Biochemist: The target is a rhodanese domain-containing protein from Pseudomonadota: MNRITSCELMEWQTAGRSFTLLDVRREAVRAADAAVIADAHWLDPESVLRWKDSVPRDRPVVLYCAHGHEISQGIAATLEAMGLDARYLVDGFSGWRDAGRPTQGL

The starting binder is a 126-residue nanobody: QVQLVESGGGLVQAGDSLRLSCAASGRTFSRDAMGWFRQALGKEREFVAVILSIFGSTYYTDSVKGRFTISRDNAKNTVYLQMNSLKPEDTAVYYCARGSNLNLKELTEESEYDYWGQGTQVTVSS

Here is the predicted structure of the unmutated complex.
């Protein structure tokens, strides 16, 4: 299953690379963190079946949850099975913030 | 609480182009779908095109693929339908609609849209 580190994701953003960034934290977790990675689209992880077919296929998809565990990995596997280049963020939002990477408010 | 106002309709000849606009006002949504439907005289209203606020993903009915392009300008809260190579069969009242579903396949159904405009007439003469 494909992964991406916070360093690599920062490099992609800095280079202006074309990709889709999905915040798939549960709504309560996202609200409690009160912060997001720039340009992320929140999609409810409990509703994957409703939105999975609308994810663009012409560019990589990066997904993050709180810690880079089963939620983002499971969704990445689902999208990968559909033929997308799907990657999960190692250590999730927590890892991104702990590395001192920029965040935006909700 | 949402108001949708279509404009840009008119009478044109086959082969001409028109651009429809749909200005939205009132409550804003961070994730929505904006669609166009049309109703020809004596027929049921049918799906034409939809664009999501997220990703800019689009979907078109088969009869307009390659000729019509849906787009949106978030700064103006406006959705456009560029209609090229118009045919007499495109003659209809065109309606703008807004919904909250993100499933493109389901968004071909009128029931997925909560807000509707009053429509703008497009007439294509042969």
């Amino acid at each position: 299953m494909n992964r991406i580190t916070s360093c690599e994701l920062m490099e992609w953003q800095t280079a202006g690379r074309s990709f889709t960034l999905l915040d798939v934290r549960r709504e309560a977790v996202r609200a409690a963190d009160a912060a997001v990675i720039a340009d992320a689209h929140w999609l409810d992880p409990e509703s994957v079946l409703r939105w999975k077919d609308s994810v663009p296929r012409d560019r990589p998809v990066v997904l993050y949850c709180a810690h880079g565990h089963e939620i983002s990995q499971g969704i990445a596997a689902t999208l990968e099975a559909m033929g997308l280049d799907a990657r999960y963020l190692v250590d999730g939002f927590s890892g991104w913030r702990d590395a001192g990477r920029p965040t935006q408010g909700l | 609480q949402v108001q949708l106002v279509e404009s840009g309709g008119g009478l044109v000849q086959a082969g001409d182009s028109l651009r429809l606009s749909c200005a939205a006002s009132g409550r804003t949504f961070s994730r929505d779908a904006m669609g166009w439907f049309r109703q020809a005289l004596g027929k049921e209203r049918e799906f034409v095109a939809v664009i999501l606020s997220i990703f800019g993903s689009t979907y078109y009915t088969d009869s307009v693929k390659g000729r019509f392009t849906i787009s949106r300008d978030n700064a103006k809260n406006t959705v456009y339908l560029q209609m090229n190579s118009l045919k007499p069969e495109d003659t209809a009242v065109y309606y703008c609609a807004r919904g909250s579903n993100l499933n493109l396949k389901e968004l071909t159904e009128e029931s997925e849209y909560d807000y509707w405009g009053q429509g703008t007439q497009v007439t294509v003469s042969s």

How does it sit?

Structural biologist: It has no dependable placement, so no contacts can be assigned. Every structure and binding outcome here comes from prediction rather than measurement. Numbering is sequential along each chain, and swaps are always in the binder.

Biochemist: Take S57→H in CDR2. Is that beneficial, detrimental or neutral?

Structural biologist: Detrimental, by prediction. The binder remains unplaced, so contacts offer no explanation.

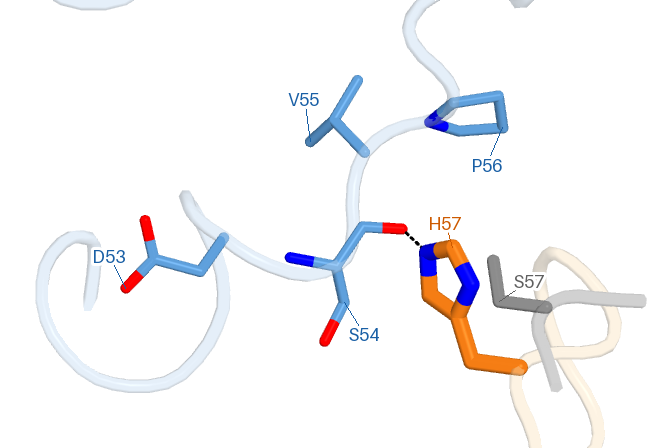
S57→H near target D53, S54, V55 and P56, with the old side chain gray, the new one orange and target residues blue. These views use one predicted model apiece and draw its polar contacts as dashes; some don't hold up in repeat predictions, and the text doesn't count them.

Biochemist: Does F55→I, also in CDR2, raise binding?

Structural biologist: It doesn't; it lowers predicted binding. A branched aliphatic group replaces the ring, and no clear pose emerges.

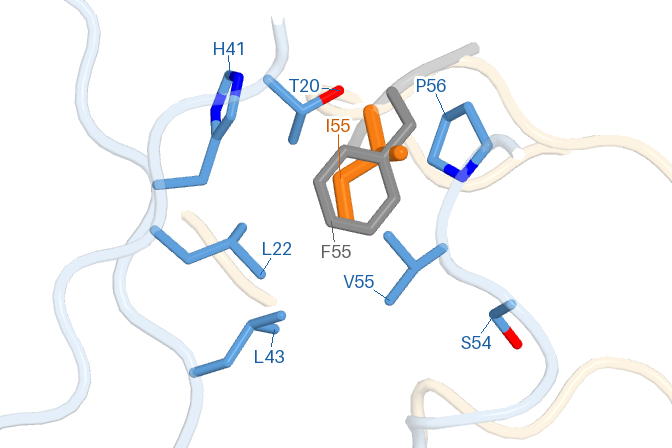
F55→I with target T20, L22, H41, L43 and V55.

Biochemist: What's your estimate for R31→W in CDR1?

Structural biologist: It likely impairs binding. Trading a positive charge for a large aromatic leaves the placement unresolved.

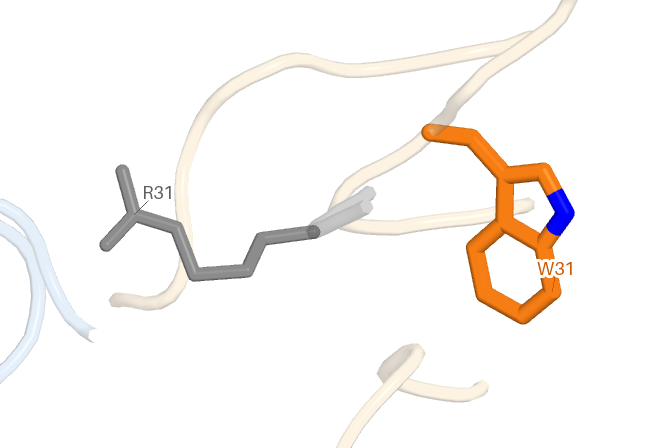
R31→W, with the old binder overlaid on the new pose and no target residue nearby.

Biochemist: N101→L in CDR3: better, worse or a tie?

Structural biologist: Predicted worse. The added hydrophobicity yields no reliable interface.

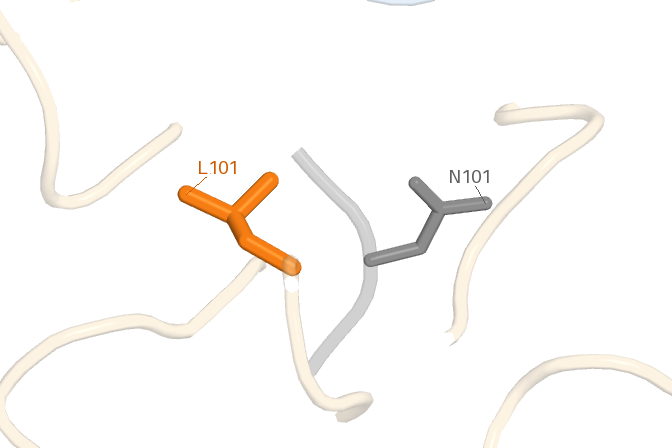
N101→L, with the old binder overlaid on the new pose and no target residue in range.

Biochemist: How's binding affected by I54→G in CDR2?

Structural biologist: Negatively, in the model. Glycine removes the side chain and loosens the backbone, but without a trustworthy pose the cause is unclear.

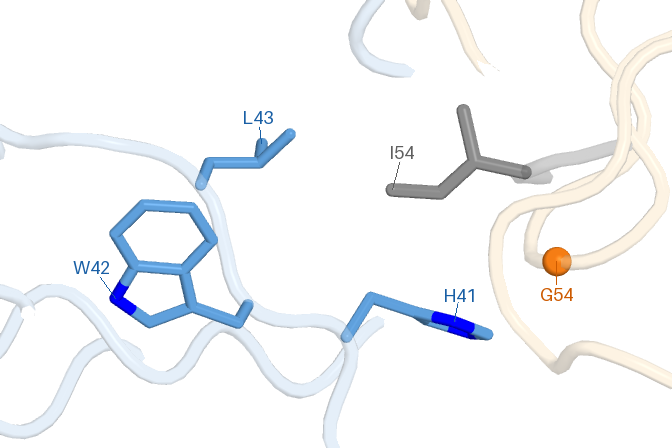
I54→G beside target H41, W42 and L43.

Biochemist: How would you label I54→L, F55→M and S57→P in CDR2, plus L102→S in CDR3?

Structural biologist: Detrimental, as computed. The variant is still unplaced, and no single swap can be blamed. The starting design remains the current lead.

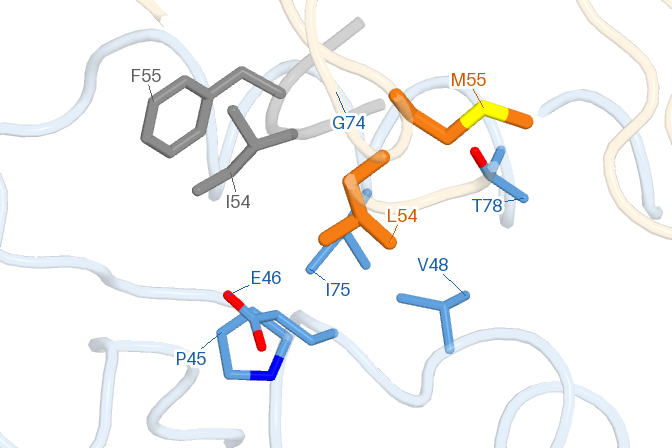
F55→M and I54→L near target P45, E46, V48 and I75, with the old binder overlaid on the new pose.

Biochemist: Does S57→N raise binding?

Structural biologist: It does, in the prediction, and this becomes the current lead. A defined pose appears, with binder N57 resting against helical target S54 and hydrogen-bonding to its backbone. The amide may have a reach and geometry that serine and histidine lack.

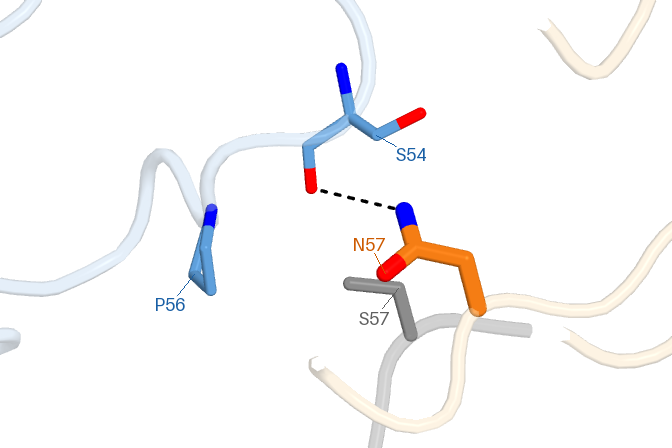
S57→N with target S54 and P56.

Biochemist: Now F29→D, R31→N, N57→Q and N101→S. In the current lead, CDR1's F29 has no regular partner, R31 lies against target W42, N57 bonds to target S54, and N101 leans on target R50. Your estimate?

Structural biologist: They likely impair binding severely, and the pose becomes uncertain. Glutamine may be too long for the backbone bond, but the swaps can't be separated.

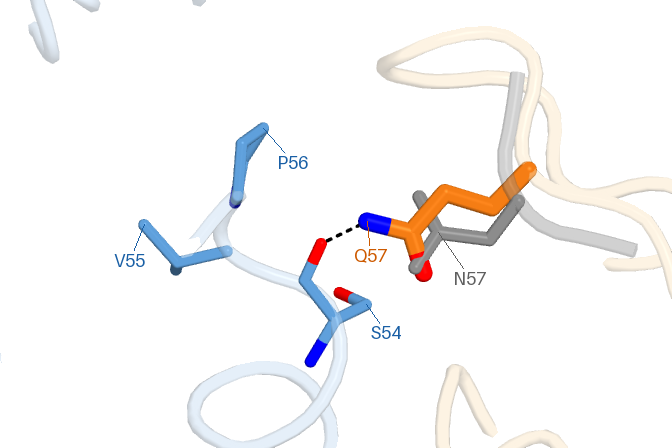
N57→Q with target S54, V55 and P56.

Biochemist: Consider R31→K, L52→I, I54→V and L104→P. R31 meets target W42, I54 sits against target H41 and L43, and CDR2's L52 and CDR3's L104 graze target S54. Better, worse or a tie?

Structural biologist: Predicted far worse, with no settled placement. Valine might underfill its site, or proline might distort CDR3.

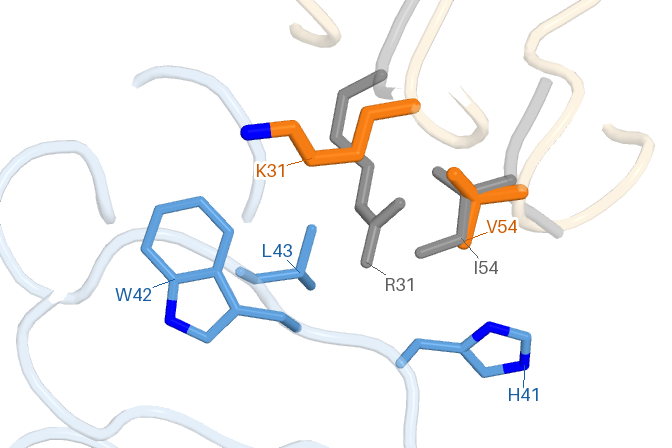
R31→K and I54→V with target H41, W42 and L43.

Biochemist: What about N57→L, N101→M, N103→E and E106→W? N57 bonds to target S54. From CDR3, N101 rests on target R50, N103 pairs with it backbone to backbone, and E106 forms a salt bridge to it.

Structural biologist: Predicted binding falls sharply, and the pose dissolves. Leucine cannot make the amide's hydrogen bond and tryptophan cannot pair charges, so either loss could contribute.

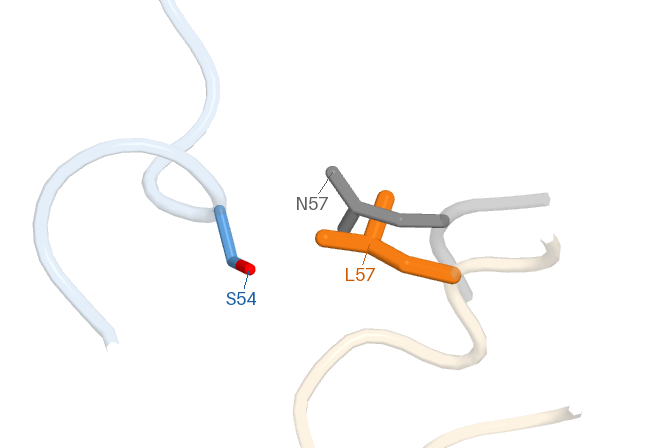
N57→L beside target S54.

Biochemist: CDR3's L107 has no lasting target contact. Which label fits L107→G?

Structural biologist: Strongly detrimental, by prediction, leaving no dependable pose. Contacts don't explain it; perhaps leucine supports the loop in this particular sequence.

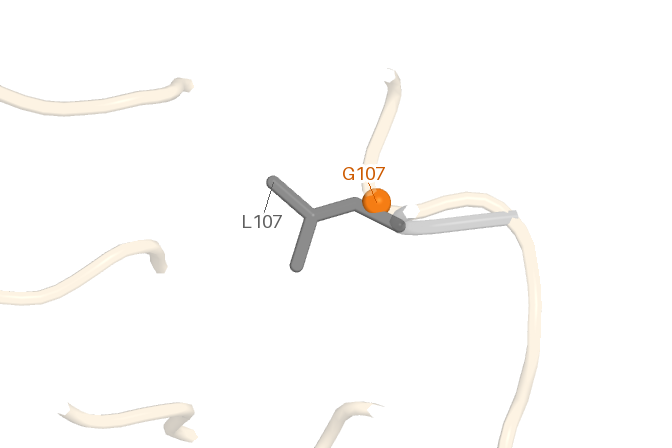
L107→G overlaid on the earlier design's pose, with no target residue nearby.

Biochemist: CDR2's S53 also lacks a regular partner. Does S53→L raise binding?

Structural biologist: It does, as modelled, giving us a new current lead. Leucine makes no consistent target contact either, so the effect may be indirect, perhaps through loop shape.

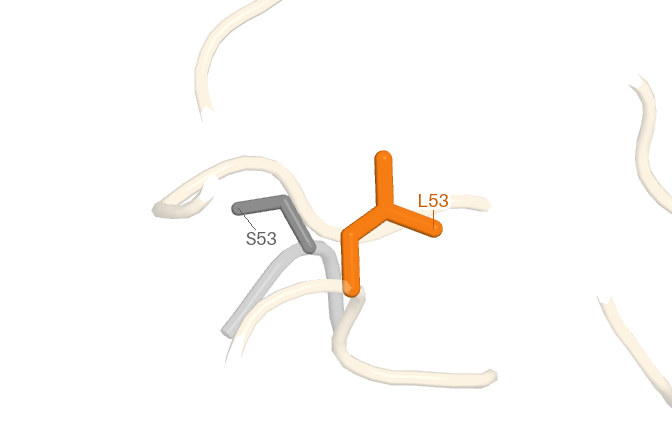
S53→L, with no target residue close enough to draw.

Biochemist: Estimate F29→S, R31→Q and A33→S in CDR1, together with L107→G. Of these, only R31 consistently touches the target, at W42.

Structural biologist: They likely improve binding, and all carry forward into the current lead. Q31 hydrogen-bonds to the backbone of target W42, in a strand, while the other new residues have no regular partners. Binder F55 gains contact with target H41. Around target R50, binder S100 adds a backbone hydrogen bond and L102 adds packing, while N101 and N103 lose their packing and N103 its backbone-to-backbone bond.

The glutamine's bond could help, but no swap is isolated. L107→G hurt alone in an earlier design, so its effect either depends on context or is outweighed here.

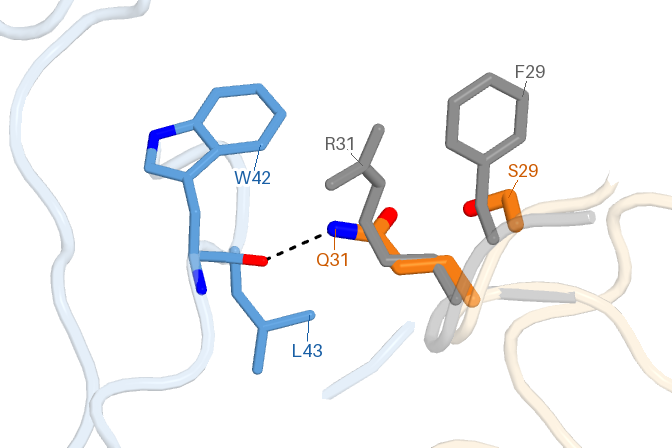
R31→Q and F29→S with target W42 and L43.

Biochemist: Take L52→M, F55→W, N101→E and L102→T. L52 brushes target S54, and N101 brushes target R50. F55 nestles among target T20, L22, H41, L43, S54, V55 and P56. L102 lies against target R50 and W51, and its backbone bonds to target S54. Better, worse or a tie?

Structural biologist: Much worse in the prediction, with no reliable placement. Tryptophan may crowd the phenylalanine's site and threonine offers less nonpolar surface than leucine, though neither is tested alone.

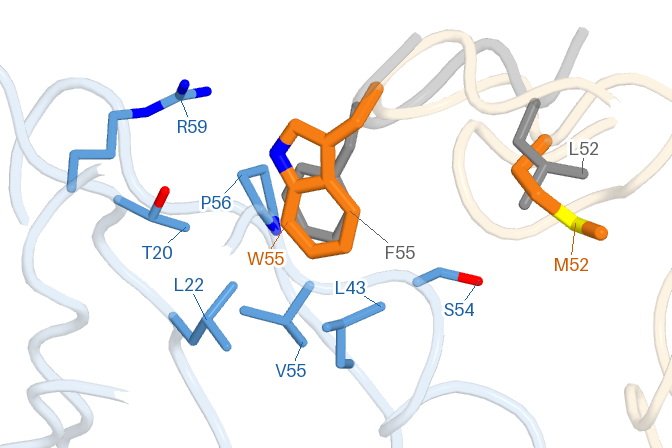
F55→W and L52→M with target T20, L22, L43, S54 and V55.

Biochemist: N103 now hydrogen-bonds to the backbone of target R50. How's binding affected by N103→H?

Structural biologist: Very negatively, as computed. Histidine only skims target R50, D53 and S54, and the bond is gone. Its ring probably can't put a polar group where the compact amide does.

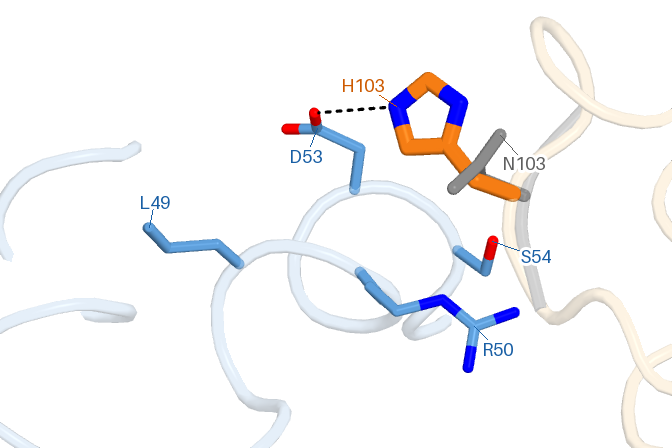
N103→H with target L49, R50, D53 and S54.

Biochemist: How would you label Q31→N, S33→A, N57→T and T108→A? Q31 and N57 bond to the backbones of target W42 and S54, respectively. S33 and CDR3's T108 have no regular partners.

Structural biologist: Highly detrimental, by prediction, and the placement turns uncertain. The shorter side chains at 31 and 57 may fall short of the backbone, but individual effects are unresolved.

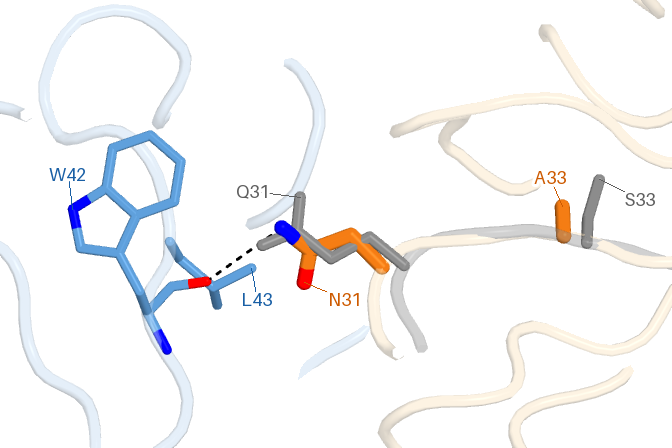
Q31→N and S33→A with target W42 and L43.

Biochemist: Do N101→E, L102→D, N103→Q and E106→Y raise binding? All the old residues meet target R50: N101 lightly, L102 by packing, N103 by a hydrogen bond and E106 by a salt bridge. L102 also engages target W51 and S54.

Structural biologist: They don't; predicted binding drops steeply. D102 makes a backbone hydrogen bond to target R50, Q103 merely grazes it, and E101 and Y106 find no steady partner. Binder L104 gains packing on target W51, but N57 loses its packing on target S54 and S100 its bond to target R50. The new acids form no replacement salt bridge, suggesting that placement matters more than charge alone.

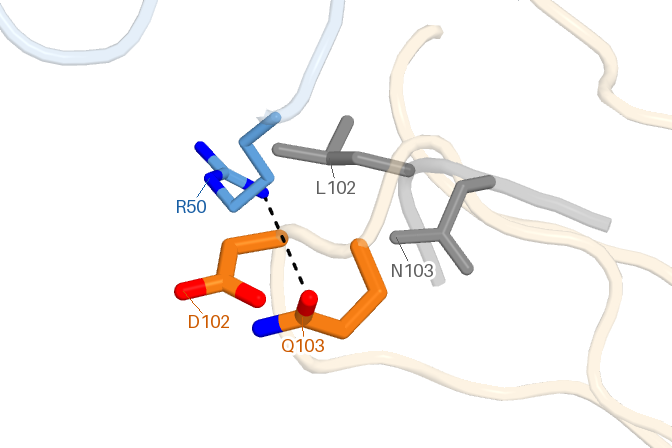
L102→D and N103→Q beside target R50, with the old binder overlaid on the new pose.

Biochemist: Your estimate for L102→K alone, given the leucine's contacts with target R50, W51 and S54?

Structural biologist: It likely impairs binding greatly, and no clear pose remains. Lysine brings a positive charge near the arginine. Since variants containing serine, threonine or aspartate also fare poorly, losing nonpolar packing may be the common thread.

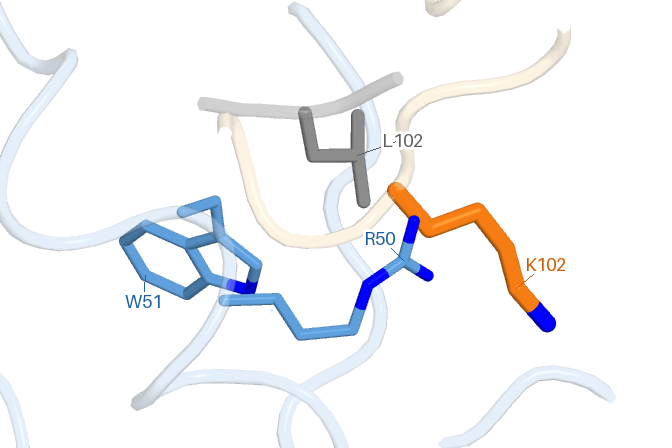
L102→K overlaid on the earlier design's pose, with target R50 and W51.

Biochemist: And F55→Y, where the ring sits between target T20, L22, H41, L43 and S54 through P56? Better, worse or a tie?

Structural biologist: Predicted far worse, without a dependable pose. Only a hydroxyl is added, so this largely nonpolar site may lack the room or a bonding partner for it.

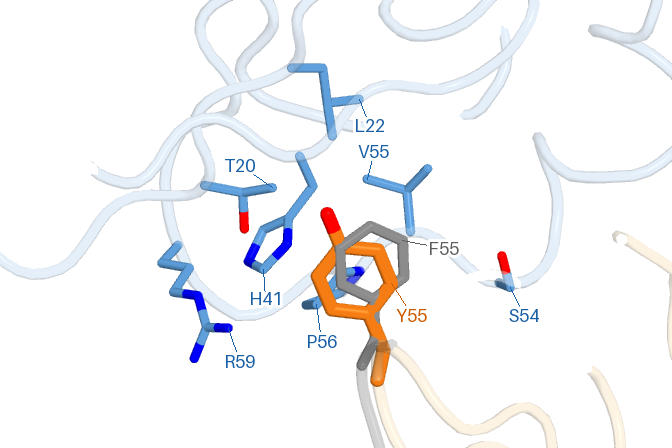
F55→Y with target T20, L22, H41, V55 and P56.

Biochemist: Which design is best overall?

Structural biologist: The one carrying F29→S, R31→Q, A33→S, S53→L, S57→N and L107→G. It is predicted to bind far better than the start, with a confidently modelled interface.

Its sequence is: QVQLVESGGGLVQAGDSLRLSCAASGRTSSQDSMGWFRQALGKEREFVAVILLIFGNTYYTDSVKGRFTISRDNAKNTVYLQMNSLKPEDTAVYYCARGSNLNLKEGTEESEYDYWGQGTQVTVSS

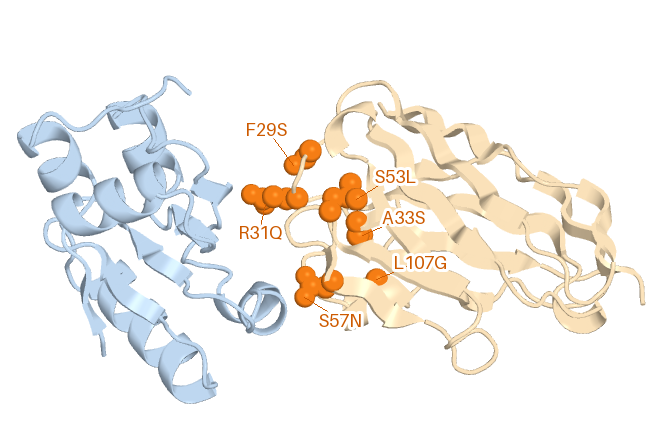
The final complex, with the target pale blue, the binder pale orange and side chains differing from the start as orange spheres.

Biochemist: So what does this target want from a binder?

Structural biologist: The predictions favor nonpolar packing flanked by well-placed polar bonds. Binder F55 fills the patch around target L22, L43 and V55, with I54 alongside on target H41 and L43. Binder L102 covers target R50 and W51.

They also favor amides that reach the target's backbone: binder Q31 to target W42, N57 to target S54, and N103 to target R50. That arginine also takes a backbone bond from binder S100 and a salt bridge from E106, although the roles of Q31, S100 and E106 are never isolated.

Avoid tyrosine at 55, lysine at 102, and histidine at 57 or 103. Grouped swaps also caution against resizing the ring at 55, putting polar residues at 102, or changing the amides' lengths. Finally, binder positions 53 and 107 show that residues without steady target contacts can still shift predicted binding, so judge each in its own sequence context.